The target is a C_GCAxxG_C_C family protein from Eubacteriales.

Target sequence: MLKDVAKKYYLNGYNCAEAMLYAGDEYYQLGLDKSIFKVMAGFGGGVNTEDLCGVVSGSVALLGVLFVEKNAYGSEHIKELTKEFIEAFKKTKGSMNCKELKDQYRDEKEKCSCVVESGAAVLEEIIKGFQKTKETTM

Starting nanobody, numbered sequentially along the chain: QVQLQESGGGLVQPGGSLRLSCAASGSNLVFYARGWYRQAPGKQRELVAAIDIGGDTEYADSVKGRFTISRDNAKNTVYLQMNSLKPEDTAVYYCTAQRLATRKEYWGQGTQVTVSS

Predicted starting complex, target first:
């Protein structure tokens, strides 16, 4: 399950944004170039300002990897899937804000691992649900 | 340009086994759902097995428990293990790949499987 892989990375020296992308790479066997993971380093700690949660930014990055072919405007589904993730994540955790999520969920030993797990679970369900939905283009 | 090549088809006796392979070239198929379809003479093409990018599988009721789909992303290959074969399994088997982001489908040329005494 994506959530178990994400928690593994998060508790093994990676920030929450990094953990989401590393987990997606391993879980879906994507073979991503190592440089892409470096892009995520600055998104941890809510962009280091306790603003946008790194689980959110990392999840959105993974959606980009999976659903963008050439660029954002040429990719029909990335906007809708990002919105779907955000709405589901907020419904589950109540916020996208790093400080608010830390205040509510941070554990002394496991840090924000429950936020990481919840985000990964939501993300996997969206990806799975999209694969089961068929669109008619006629 | 994605190209799919099936192999492993042939003639087999009832109760026998075959393993189909589908090698892909022209692109890395890690972002693709994979599947197997079959078409018997005079019949419509039908889904046999599918596997999504997360490894979740789907099977036609007629093959559940006898057939197993698997994928090896390192080899860019999908497999269909067919056990306990019946004459009703006789068909041309096609492998497929569907790009997750666009749902565009690619098809192999097909490989004949014949189950007969």
């Amino acid at each position: 399950m994506l959530k178990d892989v994400a928690k593994k990375y998060y508790l093994n020296g990676y920030n929450c944004a990094e953990a989401m992308l590393y987990a997606g790479d391993e879980y879906y066997q994507l073979g991503l170039d190592k440089s892409i993971f470096k892009v995520m380093a600055g998104f941890g700690g809510g962009v280091n300002t306790e603003d946008l949660c790194g689980v959110v930014s990392g999840s959105v990055a993974l959606l980009g990897v999976l659903f963008v072919e050439k660029n954002a405007y040429g990719s029909e589904h990335i906007k809708e899937l990002t919105k779907e993730f955000i709405e589901a994540f907020k419904k589950t955790k109540g916020s996208m804000n790093c400080k608010e999520l830390k205040d509510q969920y941070r554990d002394e030993k496991e840090k924000c691992s429950c936020v990481v797990e919840s985000g990964a679970a939501v993300l996997e369900e969206i990806i799975k649900g999209f694969q089961k939905t068929k669109e008619t283009t006629m | 340009q994605v190209q799919l090549q099936e192999s492993g088809g042939g003639l087999v006796q009832p109760g026998g086994s075959l393993r189909l392979s589908c090698a892909a070239s022209g692109s890395n198929l890690v972002f693709y759902a994979r599947g197997w379809y079959r078409q018997a003479p005079g019949k419509q093409r039908e889904l046999v097995a599918a596997i999504d990018i997360g490894g979740d599988t789907e099977y036609a009721d007629s093959v559940k428990g006898r057939f197993t789909i698997s994928r090896d992303n390192a080899k860019n290959t999908v497999y269909l293990q067919m056990n306990s074969l019946k004459p009703e399994d006789t068909a041309v088997y096609y492998c497929t790949a569907q790009r997750l982001a666009t749902r565009k489908e690619y098809w192999g040329q097909g490989t004949q499987v014949t189950v007969s005494s």

Every structure and outcome here is a model's prediction, and none comes from an experiment.

We begin with three swaps in the binder: G54D in CDR2, and R99Y and R103L in CDR3. This variant ranks lower than the starting design, which stays our reference, the best design so far. The swaps remove positive charges and add a negative one, but neither design is placed reliably on the target, so we have no contacts to explain the drop.

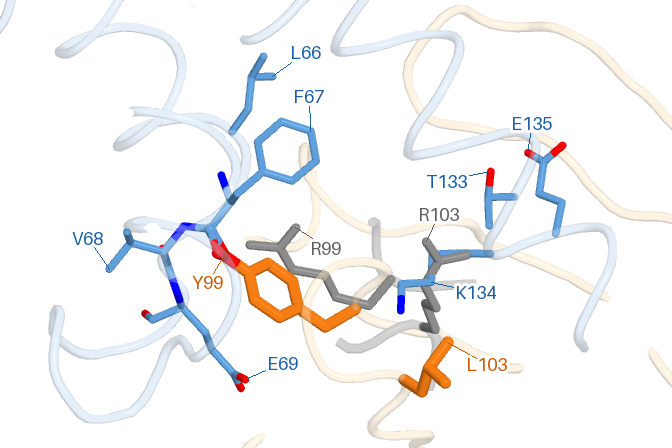
R99Y and R103L near target F67, E69 and K134, with old side chains in gray, new ones in orange and target residues in blue. Only one of the repeated predictions is pictured each time, with dashes for its possible hydrogen bonds; only those that persist from model to model count as bonds in the text.

Next come I53E and D56A, both in CDR2, and together they are expected to hurt. An acid replaces a hydrophobic side chain while a nearby acid is removed. The binding mode is still uncertain, so we cannot say which matters.

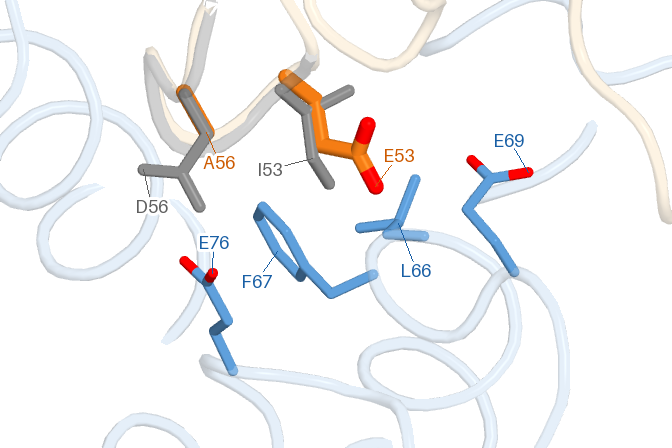
I53E and D56A near target L66, F67 and E69, with the old binder laid onto the new pose.

The third variant combines D52K and D56I in CDR2 with R99G in CDR3, and it also ranks lower. CDR2 becomes more positive and CDR3 probably more flexible, yet no dependable pose emerges.

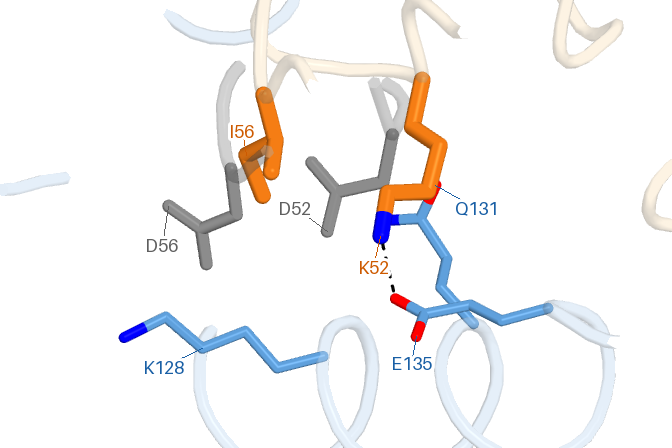
D52K and D56I with target K128, Q131 and E135.

Now take V30L in CDR1 with D52A in CDR2. This pair is expected to hurt. Both swaps make the loops more hydrophobic, but where those loops sit on the target remains unresolved.

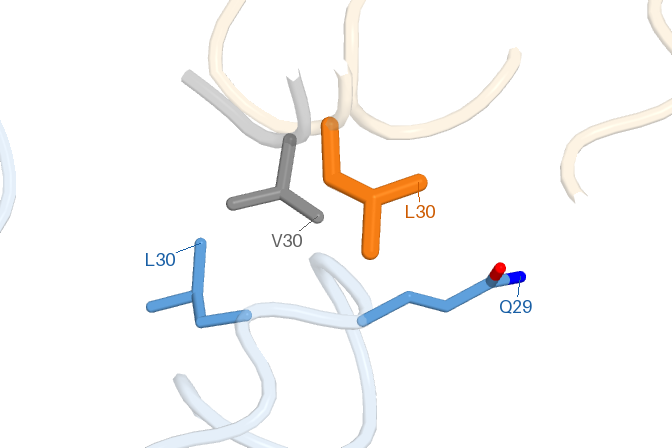
V30L beside target Q29 and L30.

Pairing D52R in CDR2 with R103N in CDR3 gives another variant that ranks lower, again without contacts we can trust. The starting design is still the reference.

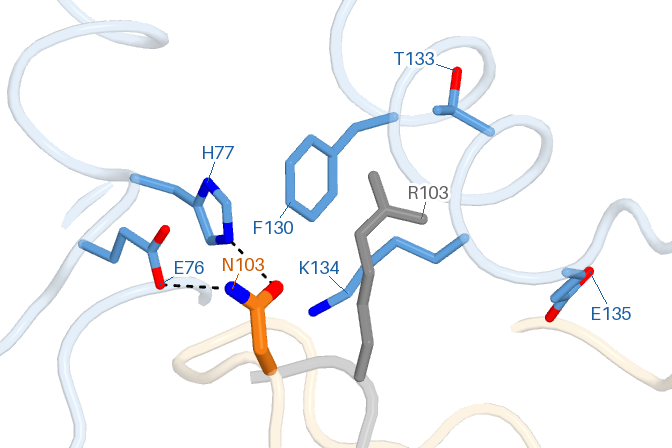
R103N with target H77, F130, T133 and K134.

Here is a single swap in CDR1, F31R. It ranks higher, and the binder now takes a definite position. The new arginine lies against target L30 and hydrogen-bonds to the backbone of target V65. Arginine offers both a stem for packing and a tip that donates hydrogen bonds, which phenylalanine lacks, and that may be what settles the pose. We carry F31R forward.

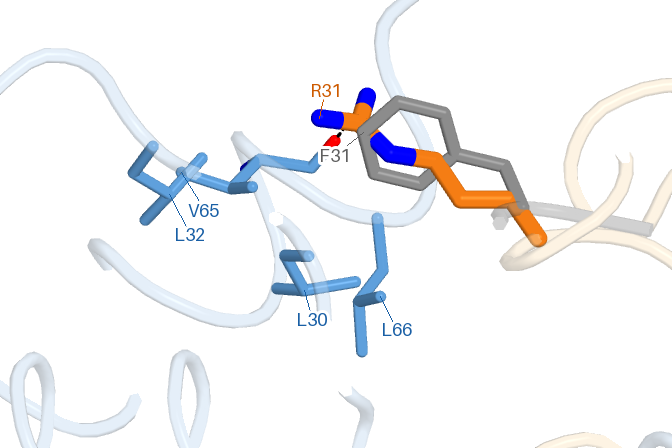
F31R among target L30, L32, V65 and L66.

On that background we add A50P in CDR2 and Q98R in CDR3, which are expected to help. Position 50 makes no lasting contact as either residue. At 98, glutamine only grazes target K134, whereas the longer arginine rests against target T133, in the loop that forms the target's tail. Elsewhere, binder D56 stops packing against target K128, and binder L100 against target F130. Arginine's reach is a plausible reason for the gain, but proline could also be shaping the binder, and we cannot separate the two. Both join the reference.

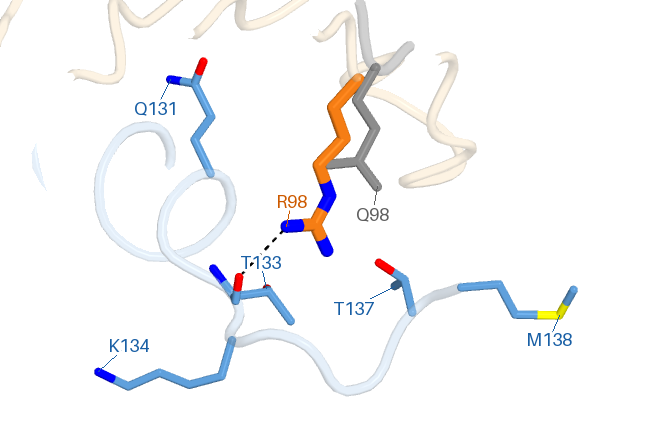
Q98R with target Q131, T133 and K134.

What about I53V, alone in CDR2? It ranks far lower. In the reference, the isoleucine sits against target Y28 and Q131, and its backbone hydrogen-bonds to that same glutamine. Valine is only one carbon smaller, yet with it the binder no longer has a reliable placement. This suggests that position 53 is an anchor and needs enough hydrophobic bulk to do that job.

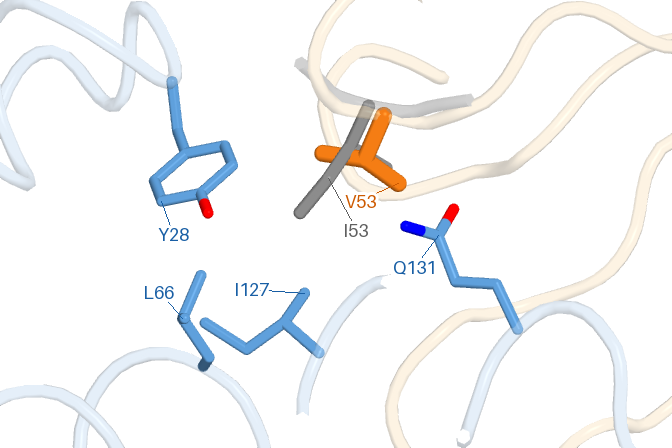
I53V with target Y28, L66, I127 and Q131.

The next variant carries G54A in CDR2 and R103Q in CDR3, and it ranks about level with the reference. Alanine's methyl group meets target Y27 and Y28, which glycine hardly reaches. Glutamine at 103 keeps the packing against target F130 and adds target K134, but gives up arginine's hydrogen bond to the F130 backbone. Other contacts are traded too: target L66, for example, gains binder I53 and loses binder L100. Gains and losses may simply cancel, and the reference stays as it is.

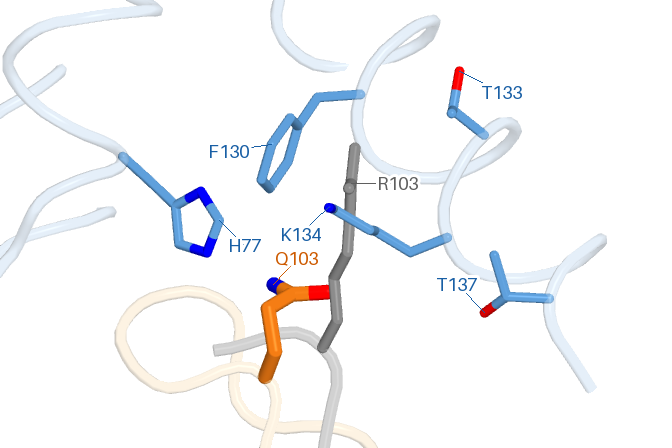
R103Q near target F130, T133 and K134.

Now we repeat G54A and R103Q and add A33V in CDR1. This combination ranks higher. Valine presses against target Q131, which alanine only brushes. Binder A54 again meets the target tyrosines, and Q103 lies against target F130 without the old hydrogen bond. Binder D52 also gains a salt bridge to target K128. Since A33V is the only difference from the previous variant, it earns the credit in this setting, probably by filling space beside Q131. All three swaps go forward.

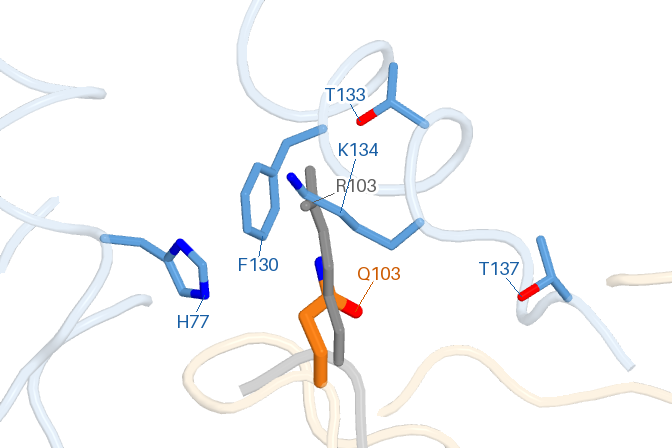
R103Q, in the variant that includes A33V, with target H77, F130 and T133.

Then we have V30R in CDR1 with I53L in CDR2, a pair that is expected to help. Valine at 30 skims target Y28, Q29 and L30, while arginine reaches the Q29 backbone and hydrogen-bonds to it. Leucine at 53 has the same bulk as isoleucine and keeps the contacts with target Y28 and Q131, though not with L66.

The binder's framework also engages the tail: Y37 and L47 settle against target T133, and Y37 hydrogen-bonds to the backbone of target K134. Binder D52 and D56 lose their salt bridges to target K128, so those appear dispensable. We cannot divide the credit between the swaps, and this variant becomes the reference.

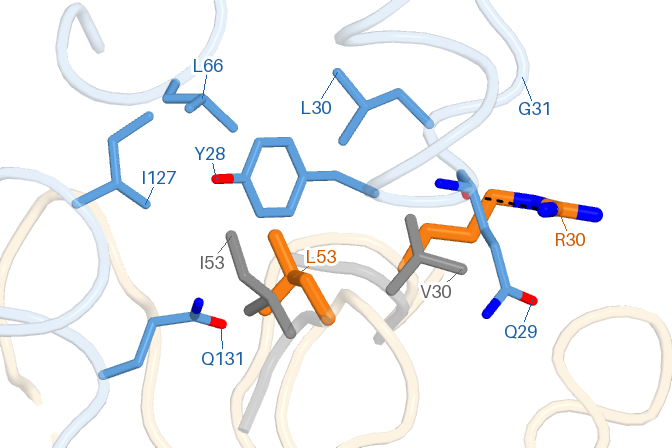
I53L and V30R with target Y28, Q29, L30 and Q131.

Turning to CDR3, we try R99Y, A101L and T102Y together. They are expected to hurt badly. The salt bridge from binder R99 to target E69 becomes a hydrogen bond from an uncharged tyrosine. The larger residues find no new partners, with 101 still against target F67 and E69, and 102 still against E69. Meanwhile, binder Y37 loses its packing and R98 its hydrogen bond at target T133, and Q103 loses a hydrogen bond to the target F130 backbone. Lost charge pairing, crowding, or both could be responsible.

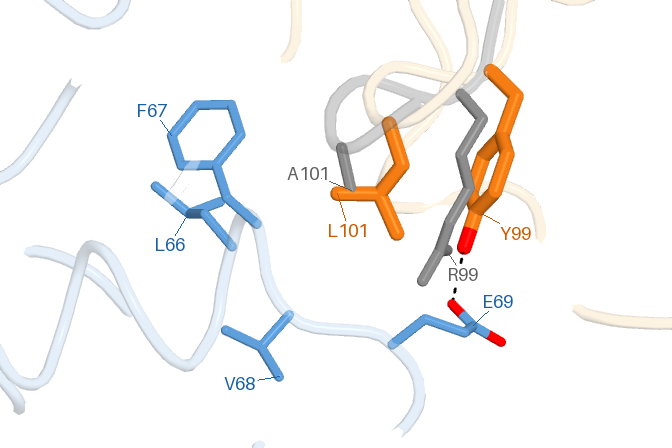
A101L and R99Y beside target L66, F67 and E69.

Suppose we restore two starting residues, with A54G and Q103R. The variant ranks far lower. Glycine gives up the packing against target Y27 and Y28, whereas arginine at 103 makes the same kinds of contact with target F130 as glutamine does. Binder Y37 and P50 come away from target T133, and Y37 loses its bond to the target K134 backbone. The missing methyl is a tempting explanation, but it is not isolated, and the opposite pair of swaps is neutral on an earlier background. Their value seems to depend on the rest of the binder.

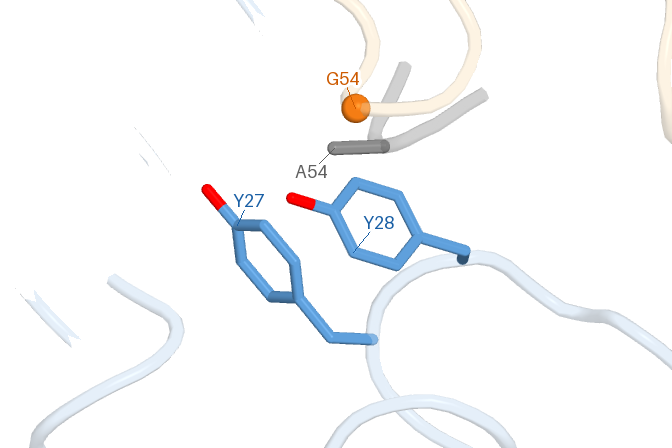
A54G beside target Y27 and Y28.

With R30Q in CDR1 and L100P in CDR3, we get a variant that ranks far below the reference. Glutamine at 30 loses the hydrogen bond to the target Q29 backbone. Leucine at 100 spans target L66, F67, F130 and Q131, while proline keeps only F130 and Q131 and also constrains the loop. The binder shifts, and its framework residues Y37 and L47 lose contacts with the tail. The salt bridges to target K128 return, evidently without making up for this. Either swap could be driving the loss.

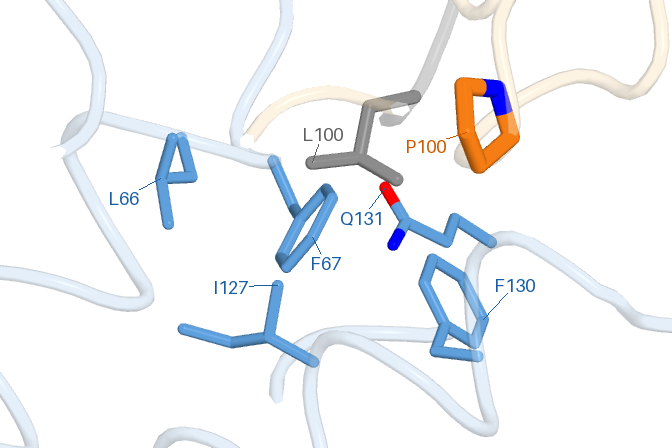
L100P with target L66, F67, F130 and Q131.

Consider R31K in CDR1 with L53F in CDR2. These are expected to hurt a great deal, and the contacts do not readily show why. Lysine keeps the hydrogen bond to the target V65 backbone. Phenylalanine keeps leucine's partners, adds target L30 and L66, and hydrogen-bonds through its backbone to target Q29. The neighboring binder A54 does lose its packing against target Y28, so the ring may be crowding the site, but lysine could also be a poor substitute for arginine.

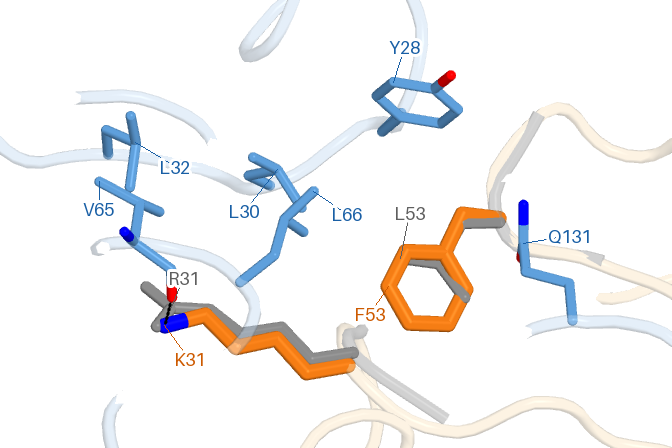
L53F and R31K among target Y28, L30, V65, L66 and Q131.

Back in CDR3, we combine R98Q with L100R, and the variant ranks much lower. In the reference, R98 hydrogen-bonds to the backbone of target F130, Q131 and K132, as well as to T133. Glutamine keeps only the T133 bond. The new arginine at 100 takes over bonds to the F130 and K132 backbone, but leaves the hydrophobic target residues L66 and F67. The pose moves, and binder Y37 loses its hold on target T133 and K134. It appears that one arginine cannot cover both the polar job at 98 and the hydrophobic job at 100.

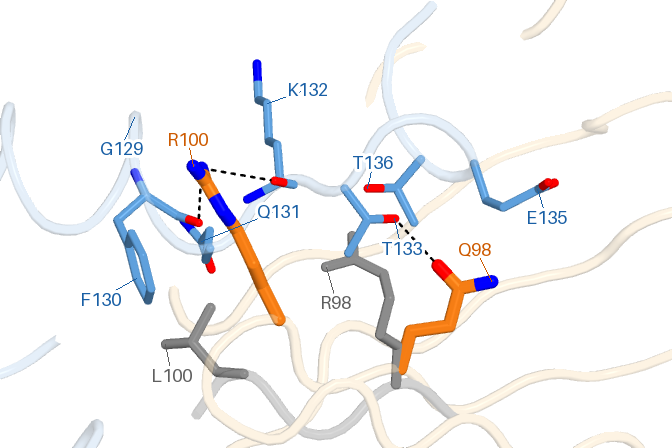
L100R and R98Q near target F130, Q131, K132 and T133, with the old binder laid onto the new pose.

The best design overall is therefore the reference carrying V30R, F31R, A33V, A50P, I53L, G54A, Q98R and R103Q. It ranks far higher than the start, and its interface is predicted with moderate confidence.

Its sequence is: QVQLQESGGGLVQPGGSLRLSCAASGSNLRRYVRGWYRQAPGKQRELVAPIDLAGDTEYADSVKGRFTISRDNAKNTVYLQMNSLKPEDTAVYYCTARRLATQKEYWGQGTQVTVSS

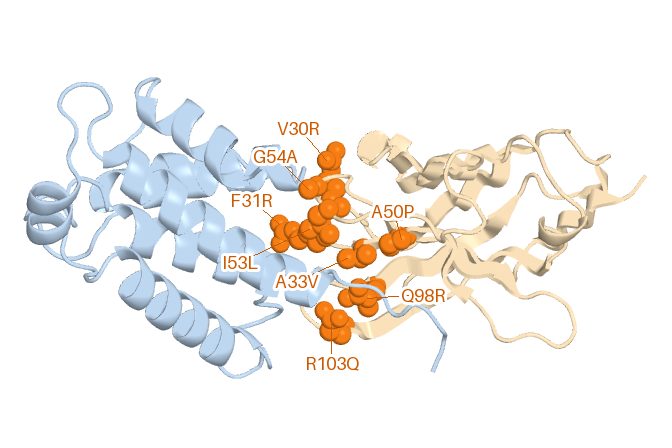
The whole final complex, with the target in pale blue, the binder in pale orange and side chains that differ from the start as orange spheres.

So what does this target want from a binder? The predictions favor arginines that can reach its exposed backbone: binder 31 at target V65, binder 30 at target Q29, and binder 98 where the target's helix gives way to its tail, from F130 to K132. They also favor closely fitted hydrophobic side chains, with valine at 33 against target Q131, leucine at 53 against target Y28 and Q131, alanine at 54 against target Y27 and Y28, and leucine at 100 across target L66, F67 and F130. Around these, the preferred design pairs binder R99 with target E69, places Q103 at target F130, and holds the tail with framework Y37 and L47.

The evidence is most direct at binder positions 31, 33 and 53, since the other swaps are tested only in groups. The predictions argue against shrinking 53 to valine. They also disfavor combinations that put an aromatic ring there, add bulk at 101 and 102 while removing the charge at 99, or place proline or arginine at 100. Salt bridges to target K128 seem a poor trade for the framework's grip on the tail, which weakens in most of the variants that fall far below the reference.